# Shaping a minibinder against an Asp23/Gls24 family protein

The target is an Asp23/Gls24 family envelope stress response protein from Bacillaceae.

Target sequence: MKVAVRLKKRSDVASLTLITITMMCLHEHEEIVLPDTSIDILFERNECCTIFLKMTMKYGADILNVCERLQKHIKEEIETMTNFTVDHVNITVQNVVYRKNA

The starting minibinder, 81 residues long: SPFDLERAIRRVRRQEEFLRRLGVDPADRRRARVLRRELERMRDDARRRRRRGEPPAFSRDEVIEKMDEYLEVVLEALLRA

Structure prediction before any mutation:
Amino acid sequence: MKVAVRLKKRSDVASLTLITITMMCLHEHEEIVLPDTSIDILFERNECCTIFLKMTMKYGADILNVCERLQKHIKEEIETMTNFTVDHVNITVQNVVYRKNA
Amino acid sequence: SPFDLERAIRRVRRQEEFLRRLGVDPADRRRARVLRRELERMRDDARRRRRRGEPPAFSRDEVIEKMDEYLEVVLEALLRA
Repeated sequence: MKVAVRLKKRSDVASLTLITITMMCLHEHEEIVLPDTSIDILFERNECCTIFLKMTMKYGADILNVCERLQKHIKEEIETMTNFTVDHVNITVQNVVYRKNA
Repeated sequence: SPFDLERAIRRVRRQEEFLRRLGVDPADRRRARVLRRELERMRDDARRRRRRGEPPAFSRDEVIEKMDEYLEVVLEALLRA
């Protein structure tokens, strides 16, 4: 998996925790081309964070629906498993790729 | 939703099953399982103390720290896969 992670200053442990949960969420959505995903985290006061995703999706995916489900999924998982509150999950779909059946 | 150990453990169990389906190294799966069992022991102790009206043995921060240990093992497993 080719995931570019950019840390904005804060504990490395907190960053790894949030990245891990985000990656597990991404794996559950087949519409996402995981090797091209990048994750950035902005830490704010009072254990609040914002997640920035840049990703590629498969052709034919219902992009808006997938993004909305993923935003909700990531927020719920982070807030369930950690002390963090998620302000936003910002998703940029950089590319849509056509994949022929093998 | 605020942190809740009961719900967190259900997420941990789902993640362990997903690691199995991804085919991650069995050693990494065993490490994750050990930490999940420790979390379950913390949950079970909390349940017992609550029924008895006793104060909890572990602070919220101590439980969160154990959760962080589990997630670090998961990350290492994903990166090795």

The site is mostly helical. One stretch of the target presents Val13, Leu16, Thr17, Thr20, Met23, Met24, His27 and Glu28, and another presents Glu77, Thr80 and Met81 before a loop carrying Thr82 and Asn83. The binder meets this surface mainly with helices 1 and 3.

All structures here are predicted, and every verdict on binding is computed from them rather than measured. Each mutant is built on, and compared with, the best design so far, called the template.

## The two helices over the target's methionines

Once I64Q, M67V and D68H are in the sequence, predicted affinity is lower. Gln64 adds hydrogen bonds to the target backbone, Val67 still touches target Met81, and His68 keeps the bond to target Thr17 but leaves Val13. These contacts do not clearly explain the loss.

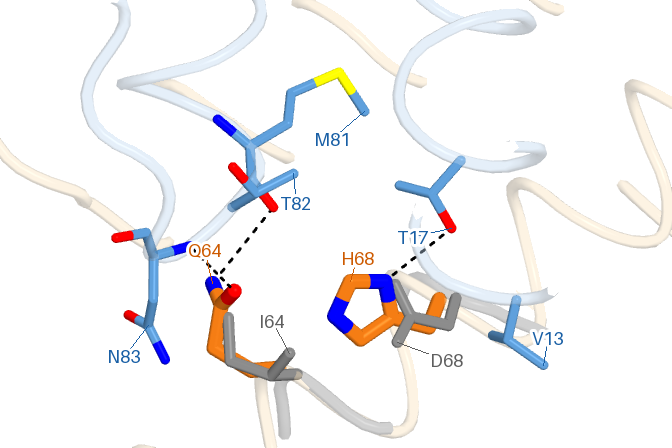
I64Q and D68H beside target Val13, Thr17, Met81 and Asn83, with old side chains gray, new ones orange and target residues blue. Only one of the repeated predictions is pictured each time, with dashes for its possible hydrogen bonds; only those that persist from model to model count as bonds in the text.

The computed outcome of Q15H with L71A is a large loss, with no reliable placement of the binder. Gln15 lies against target Met24 and Met81 in the template, and Leu71 covers target Thr17, Thr20 and Ile21. Alanine may leave a hollow, though the histidine could also be responsible.

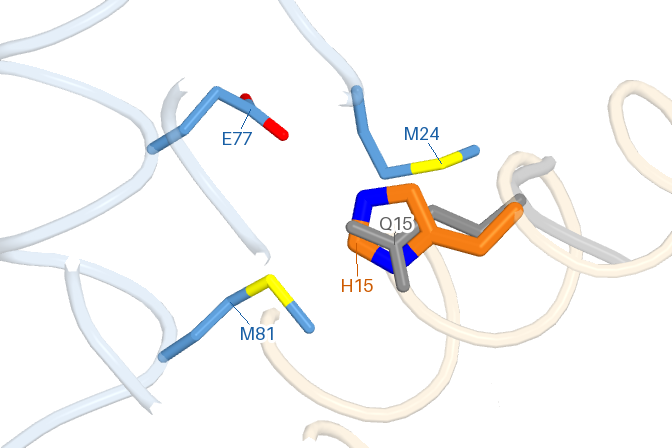
Q15H, laid onto the template's pose, near target Met24, Glu77 and Met81.

Swapped into the template, Y70F and L78F badly impair predicted binding and leave the docking uncertain. Tyr70 only grazes target Met81, whereas Leu78 rests on target Met23 and Met24, where a rigid ring may fit poorly.

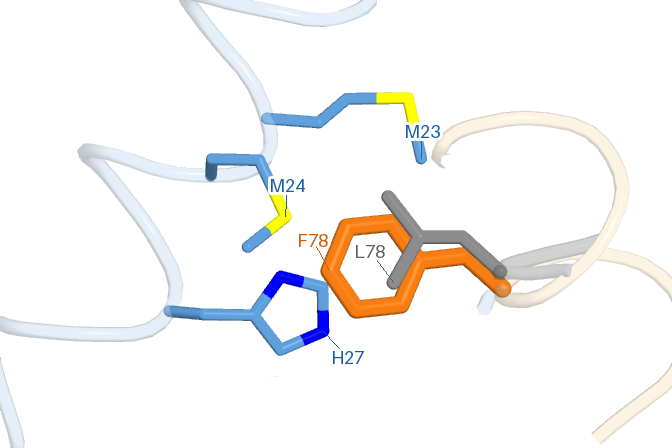
L78F, laid onto the template's pose, near target Met23, Met24 and His27.

Checked in silico, R14K with L71I looks like a major downgrade. Lys14 trades arginine's salt bridge with target Glu77 for one with Glu28, while Ile71 keeps leucine's partners and adds target Met81. The cost may lie in the redirected bridge or in putting a β-branched residue in the helix.

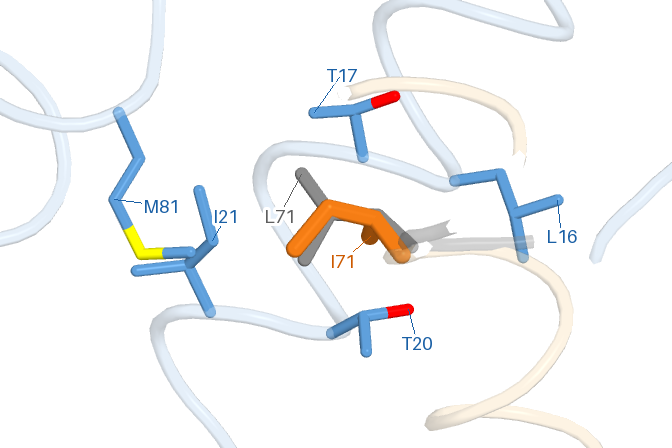
L71I among target Thr17, Thr20, Ile21 and Met81.

Owing to Q15K, F18Y and R60Y, the modelled complex weakens sharply and has no dependable geometry. The mutations put a charge beside target Met24 and Met81, add a hydroxyl to the ring lying on target Met24, His27 and Glu28, and remove the arginine bonded to target Asn83. Any of these could matter.

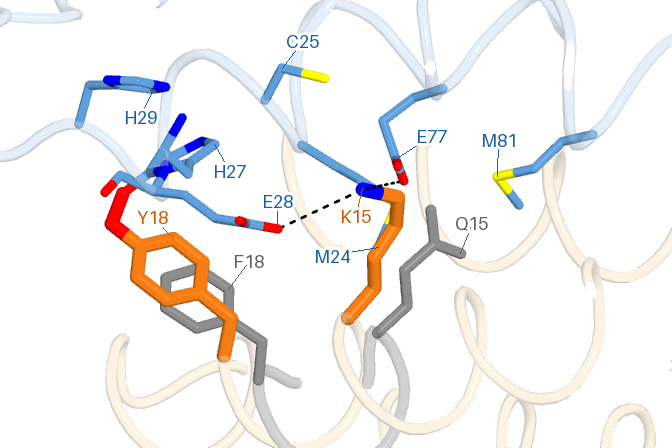
Q15K and F18Y near target Met24, His27, Glu28 and Met81.

F3H with F18L appears to impair predicted binding severely. In the template, Phe3 covers target Met81 and Thr82, and Phe18 spans target Met24 to Glu28. Losing these broad nonpolar faces is a plausible cause, but the mutant's placement is too uncertain to tell.

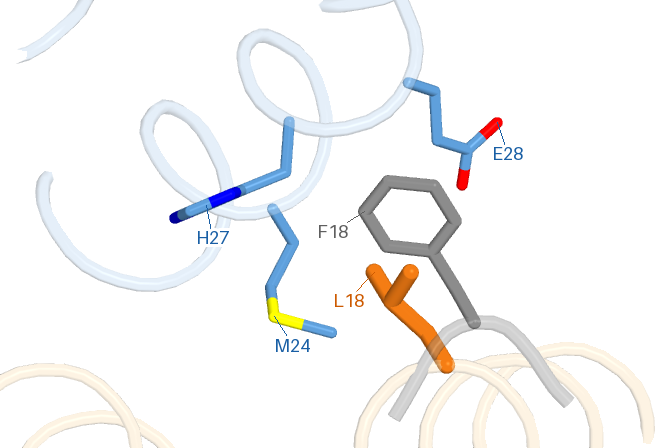
F18L beside target Met24, His27 and Glu28.

Once D68N and L75V are in, expected affinity is much lower, and no clear binding mode emerges. Asparagine removes the charge from a group bonded to target Thr17, and valine may be too short to reach target Leu16, Thr20 and Met23 as Leu75 does.

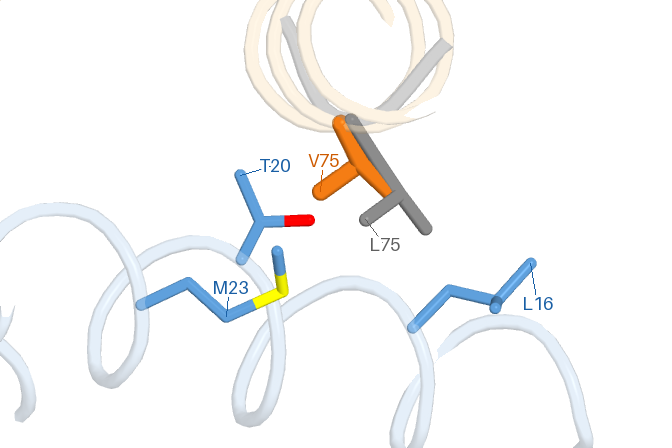
L75V, laid onto the template's pose, near target Leu16, Thr20 and Met23.

The predicted result of D4R with R60Y is a heavy loss, again without a trustworthy pose. Asp4 merely brushes target Thr80 and Arg60 hydrogen-bonds to target Asn83, modest contacts that hardly account for so large a drop.

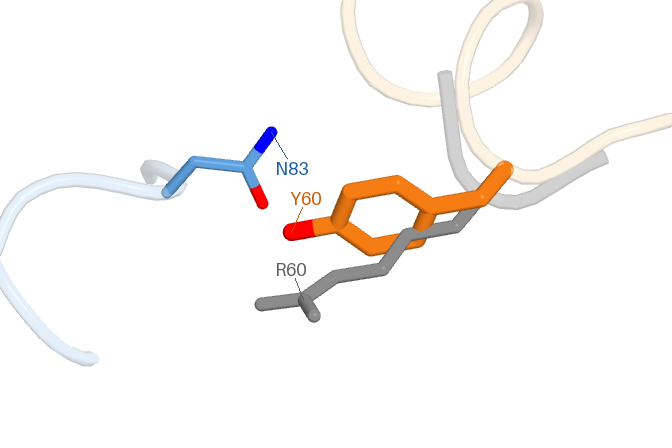
R60Y, laid onto the template's pose, beside target Asn83.

## Helix 3 along the target's threonines

Introduced into the template, R14F and L71M leave predicted binding about the same, so the starting design stays. Phe14 gives up the salt bridge with target Glu77 and leans on Glu28. Flexible Met71 keeps leucine's contacts, reaches target Met81 and makes a backbone hydrogen bond with Thr20. Gains and losses may cancel.

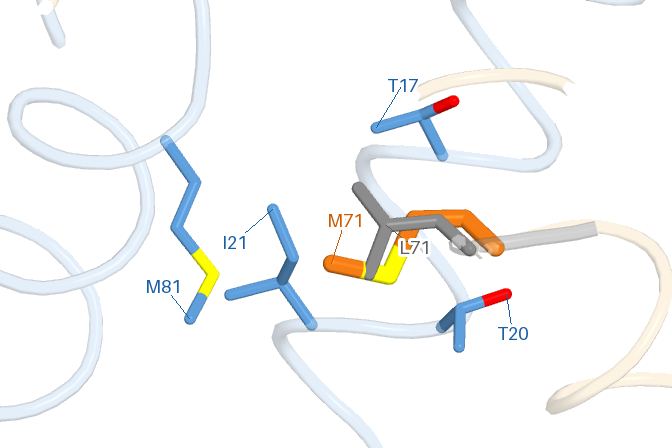
L71M among target Thr17, Thr20, Ile21 and Met81.

In silico, D68Q with L71Q looks like an upgrade, and this mutant becomes the template. Gln68 stays on target Val13 without the bond to Thr17, Gln71 keeps leucine's partners, and binder Leu22 leaves target His27. Glutamine may suit a surface made partly polar by threonines, but no new contact explains the gain.

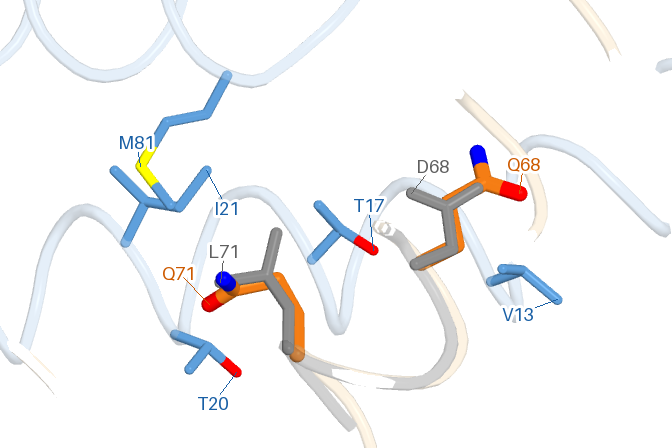
L71Q and D68Q near target Val13, Thr17, Thr20 and Ile21.

Owing to A8I, Q15Y and I64V, the predicted complex weakens greatly and its arrangement becomes unclear. In the template, Ala8 skims target Thr80 and Met81, Gln15 touches target Met24, and Ile64 meets target Thr82 and Asn83. Extra bulk on helix 1 may crowd the methionines.

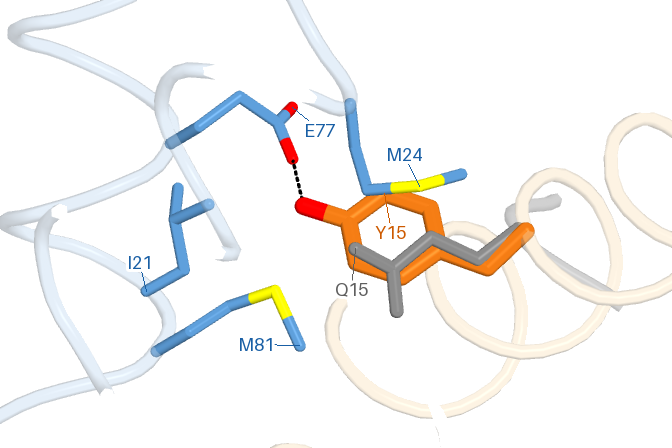
Q15Y near target Ile21, Met24, Glu77 and Met81.

R60F with L75H appears to damage modelled binding badly. Phe60 finds no lasting partner, where arginine had only a glancing one. His75 keeps target Leu16 but exchanges Thr20 for Met23, placing a polar ring between greasy side chains, probably at a cost. Binder Phe3 also comes off target Met81 and Thr82.

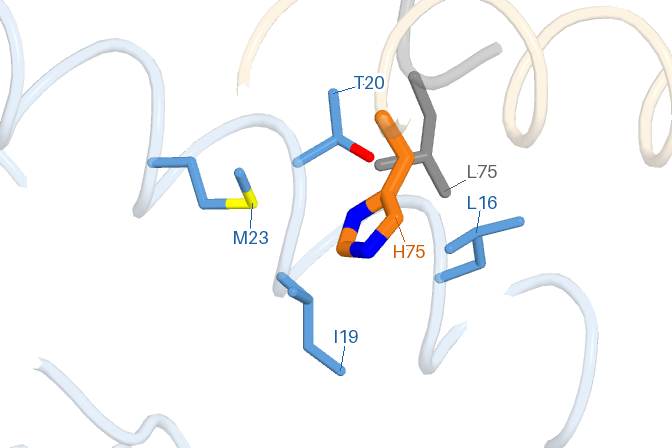
L75H among target Leu16, Ile19, Thr20 and Met23.

## Around target Val13, Leu16 and Met24

Once I64V and Q68K are in the sequence, predicted affinity is higher, and both are carried forward. The binder shifts: Val64 moves from the target's Thr82 and Asn83 to its Val13, and Lys68 lies across target Val13 and Leu16, presumably using its long aliphatic stem. Binder Arg11 loses its bridge to target Glu77 and meets Thr17, while binder Arg7 and Arg14 reach target Thr82 and Met81, respectively. The gain may belong to the whole rearrangement.

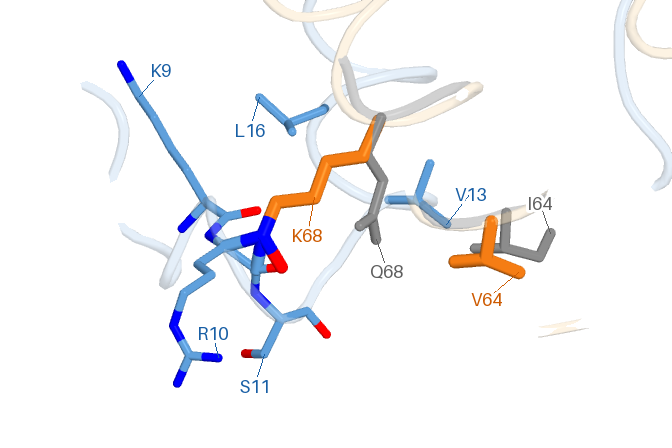
Q68K and I64V near target Ser11, Val13 and Leu16, with the old binder laid onto the new pose.

The computed outcome of Q15I, Q71L and A81Q is a loss. Leu71 adds target Thr20 and binder Gln81 settles on target His27, but Ile15 keeps only Met24 of its two target methionines. Binder Arg7, Arg11 and Phe18 also shed contacts, which may outweigh the additions.

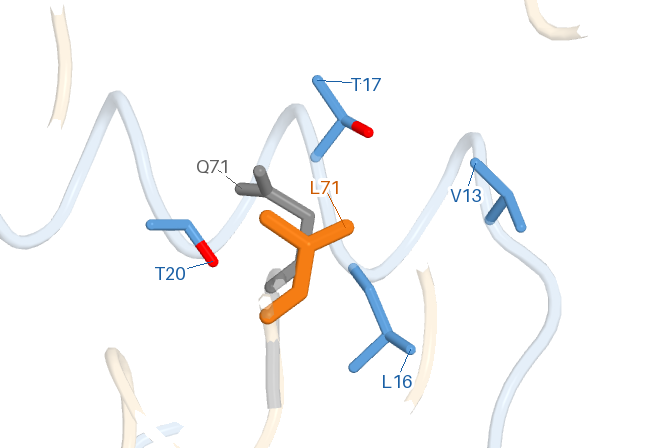
Q71L near target Val13, Leu16, Thr17 and Thr20.

Swapped into the template, Q15I and E76R impair predicted binding. Here Ile15 retains both target methionines, and position 76 has no stable partner before or after. Gln71 gains a bond to target Thr20, while binder Arg7 and Lys68 lose target Thr82 and Val13, respectively, so the effect may be indirect.

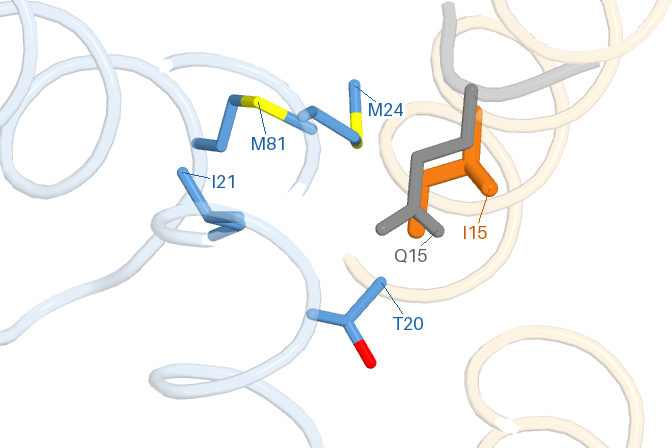
Q15I near target Thr20, Ile21, Met24 and Met81.

Checked computationally, R7K with Q71L looks like a steep downgrade. The binder shifts again, with Lys7 off target Thr82 and Asn83, and position 71 sliding from target Leu16 and Thr17 to Thr20 and Ile21. The binder's N-terminus returns to target Glu79 and its Val64 leaves target Val13, suggesting that the earlier rearrangement is partly undone.

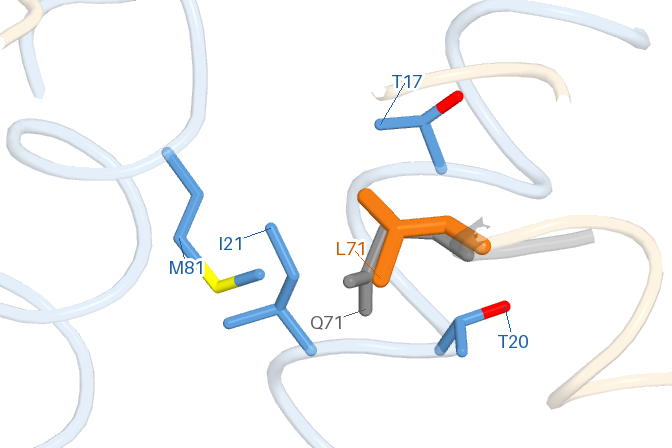
Q71L near target Thr17, Thr20, Ile21 and Met81, with the old binder laid onto the new pose.

With R7K and A81Q, the modelled complex holds about as before, and the template is unchanged. Lys7 keeps arginine's contacts with target Thr82 and Asn83, and binder Gln81 only brushes the target. Lysine at position 7 is thus unlikely to explain the previous loss alone.

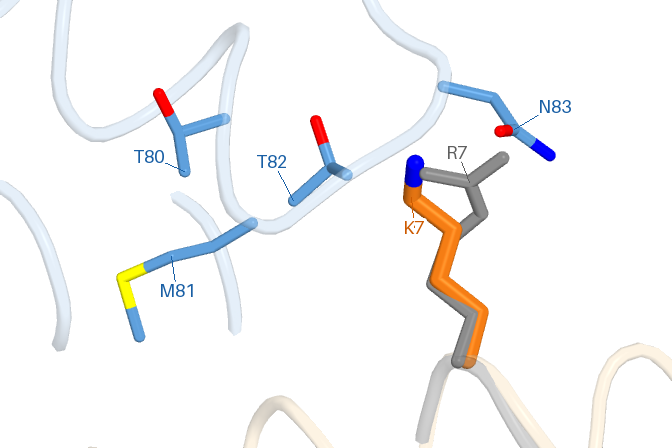
R7K beside target Thr80, Met81, Thr82 and Asn83.

Together, Q15I, M67Y and Q71L appear to improve predicted binding, giving a new template. Where Met67 scarcely reaches target Val13, Tyr67 rests against it and hydrogen-bonds to target Thr17. Ile15 keeps target Met24 but not Met81, Leu71 adds target Thr20, and binder Ser1 bonds to target Glu47. Because Q15I and Q71L lose ground when combined with A81Q instead, tyrosine is the likeliest source of the gain, although it is never tested alone.

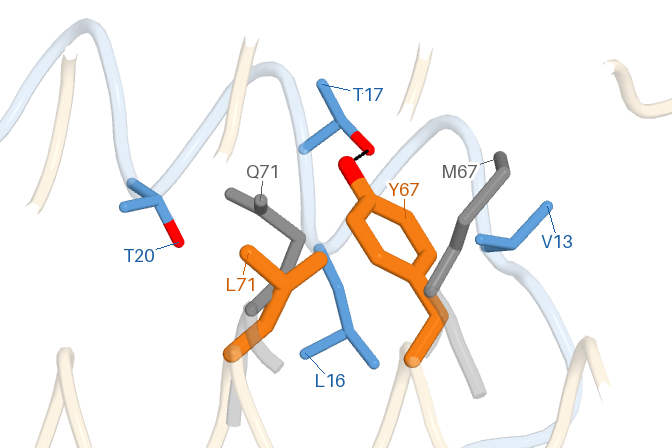
Q71L and M67Y near target Val13, Leu16, Thr17 and Thr20.

## The whole interface

This mutant is the best design, predicted to bind far better than the start, with a confidently modelled interface. It carries Q15I, I64V, M67Y and D68K, and position 71 is leucine again.

Final sequence: SPFDLERAIRRVRRIEEFLRRLGVDPADRRRARVLRRELERMRDDARRRRRRGEPPAFSRDEVVEKYKEYLEVVLEALLRA

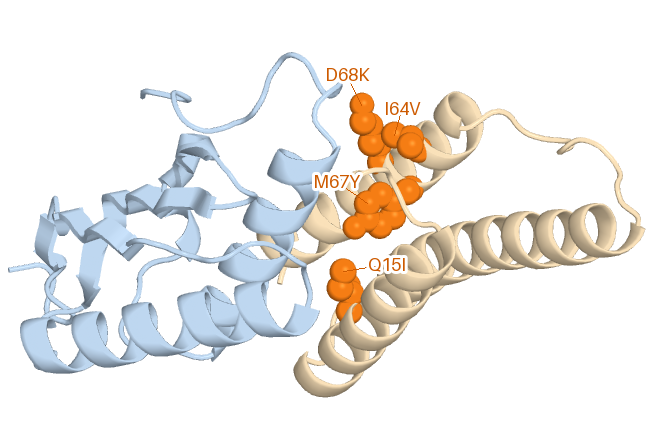
The final complex, with the target pale blue, the binder pale orange and side chains that differ from the start as orange spheres.

The predictions favor a largely nonpolar stripe on binder helix 3, with Leu71, Leu75 and Leu78 following the target from Leu16 to His27. Position 71 also accepts glutamine or methionine, depending on the accompanying mutations. Near target Val13 and Thr17, they favor side chains that combine packing with a polar tip: Tyr67, and Lys68, which bonds to the backbone of target Ser11. Binder Glu72 adds a salt bridge to target Arg10.

On helix 1, the favored design covers target Met24 with Ile15 and Phe18, while Arg7, Arg11 and Arg14 make polar contacts with target Asn83, the Met81 backbone and Glu77, respectively.

The predictions disfavor mutants with alanine or isoleucine at binder position 71, valine or histidine at 75, phenylalanine at 78, a ring or lysine at 15, leucine or tyrosine at 18, or an aromatic residue at 60. Each of these comes with other mutations, so they are cautions rather than isolated effects.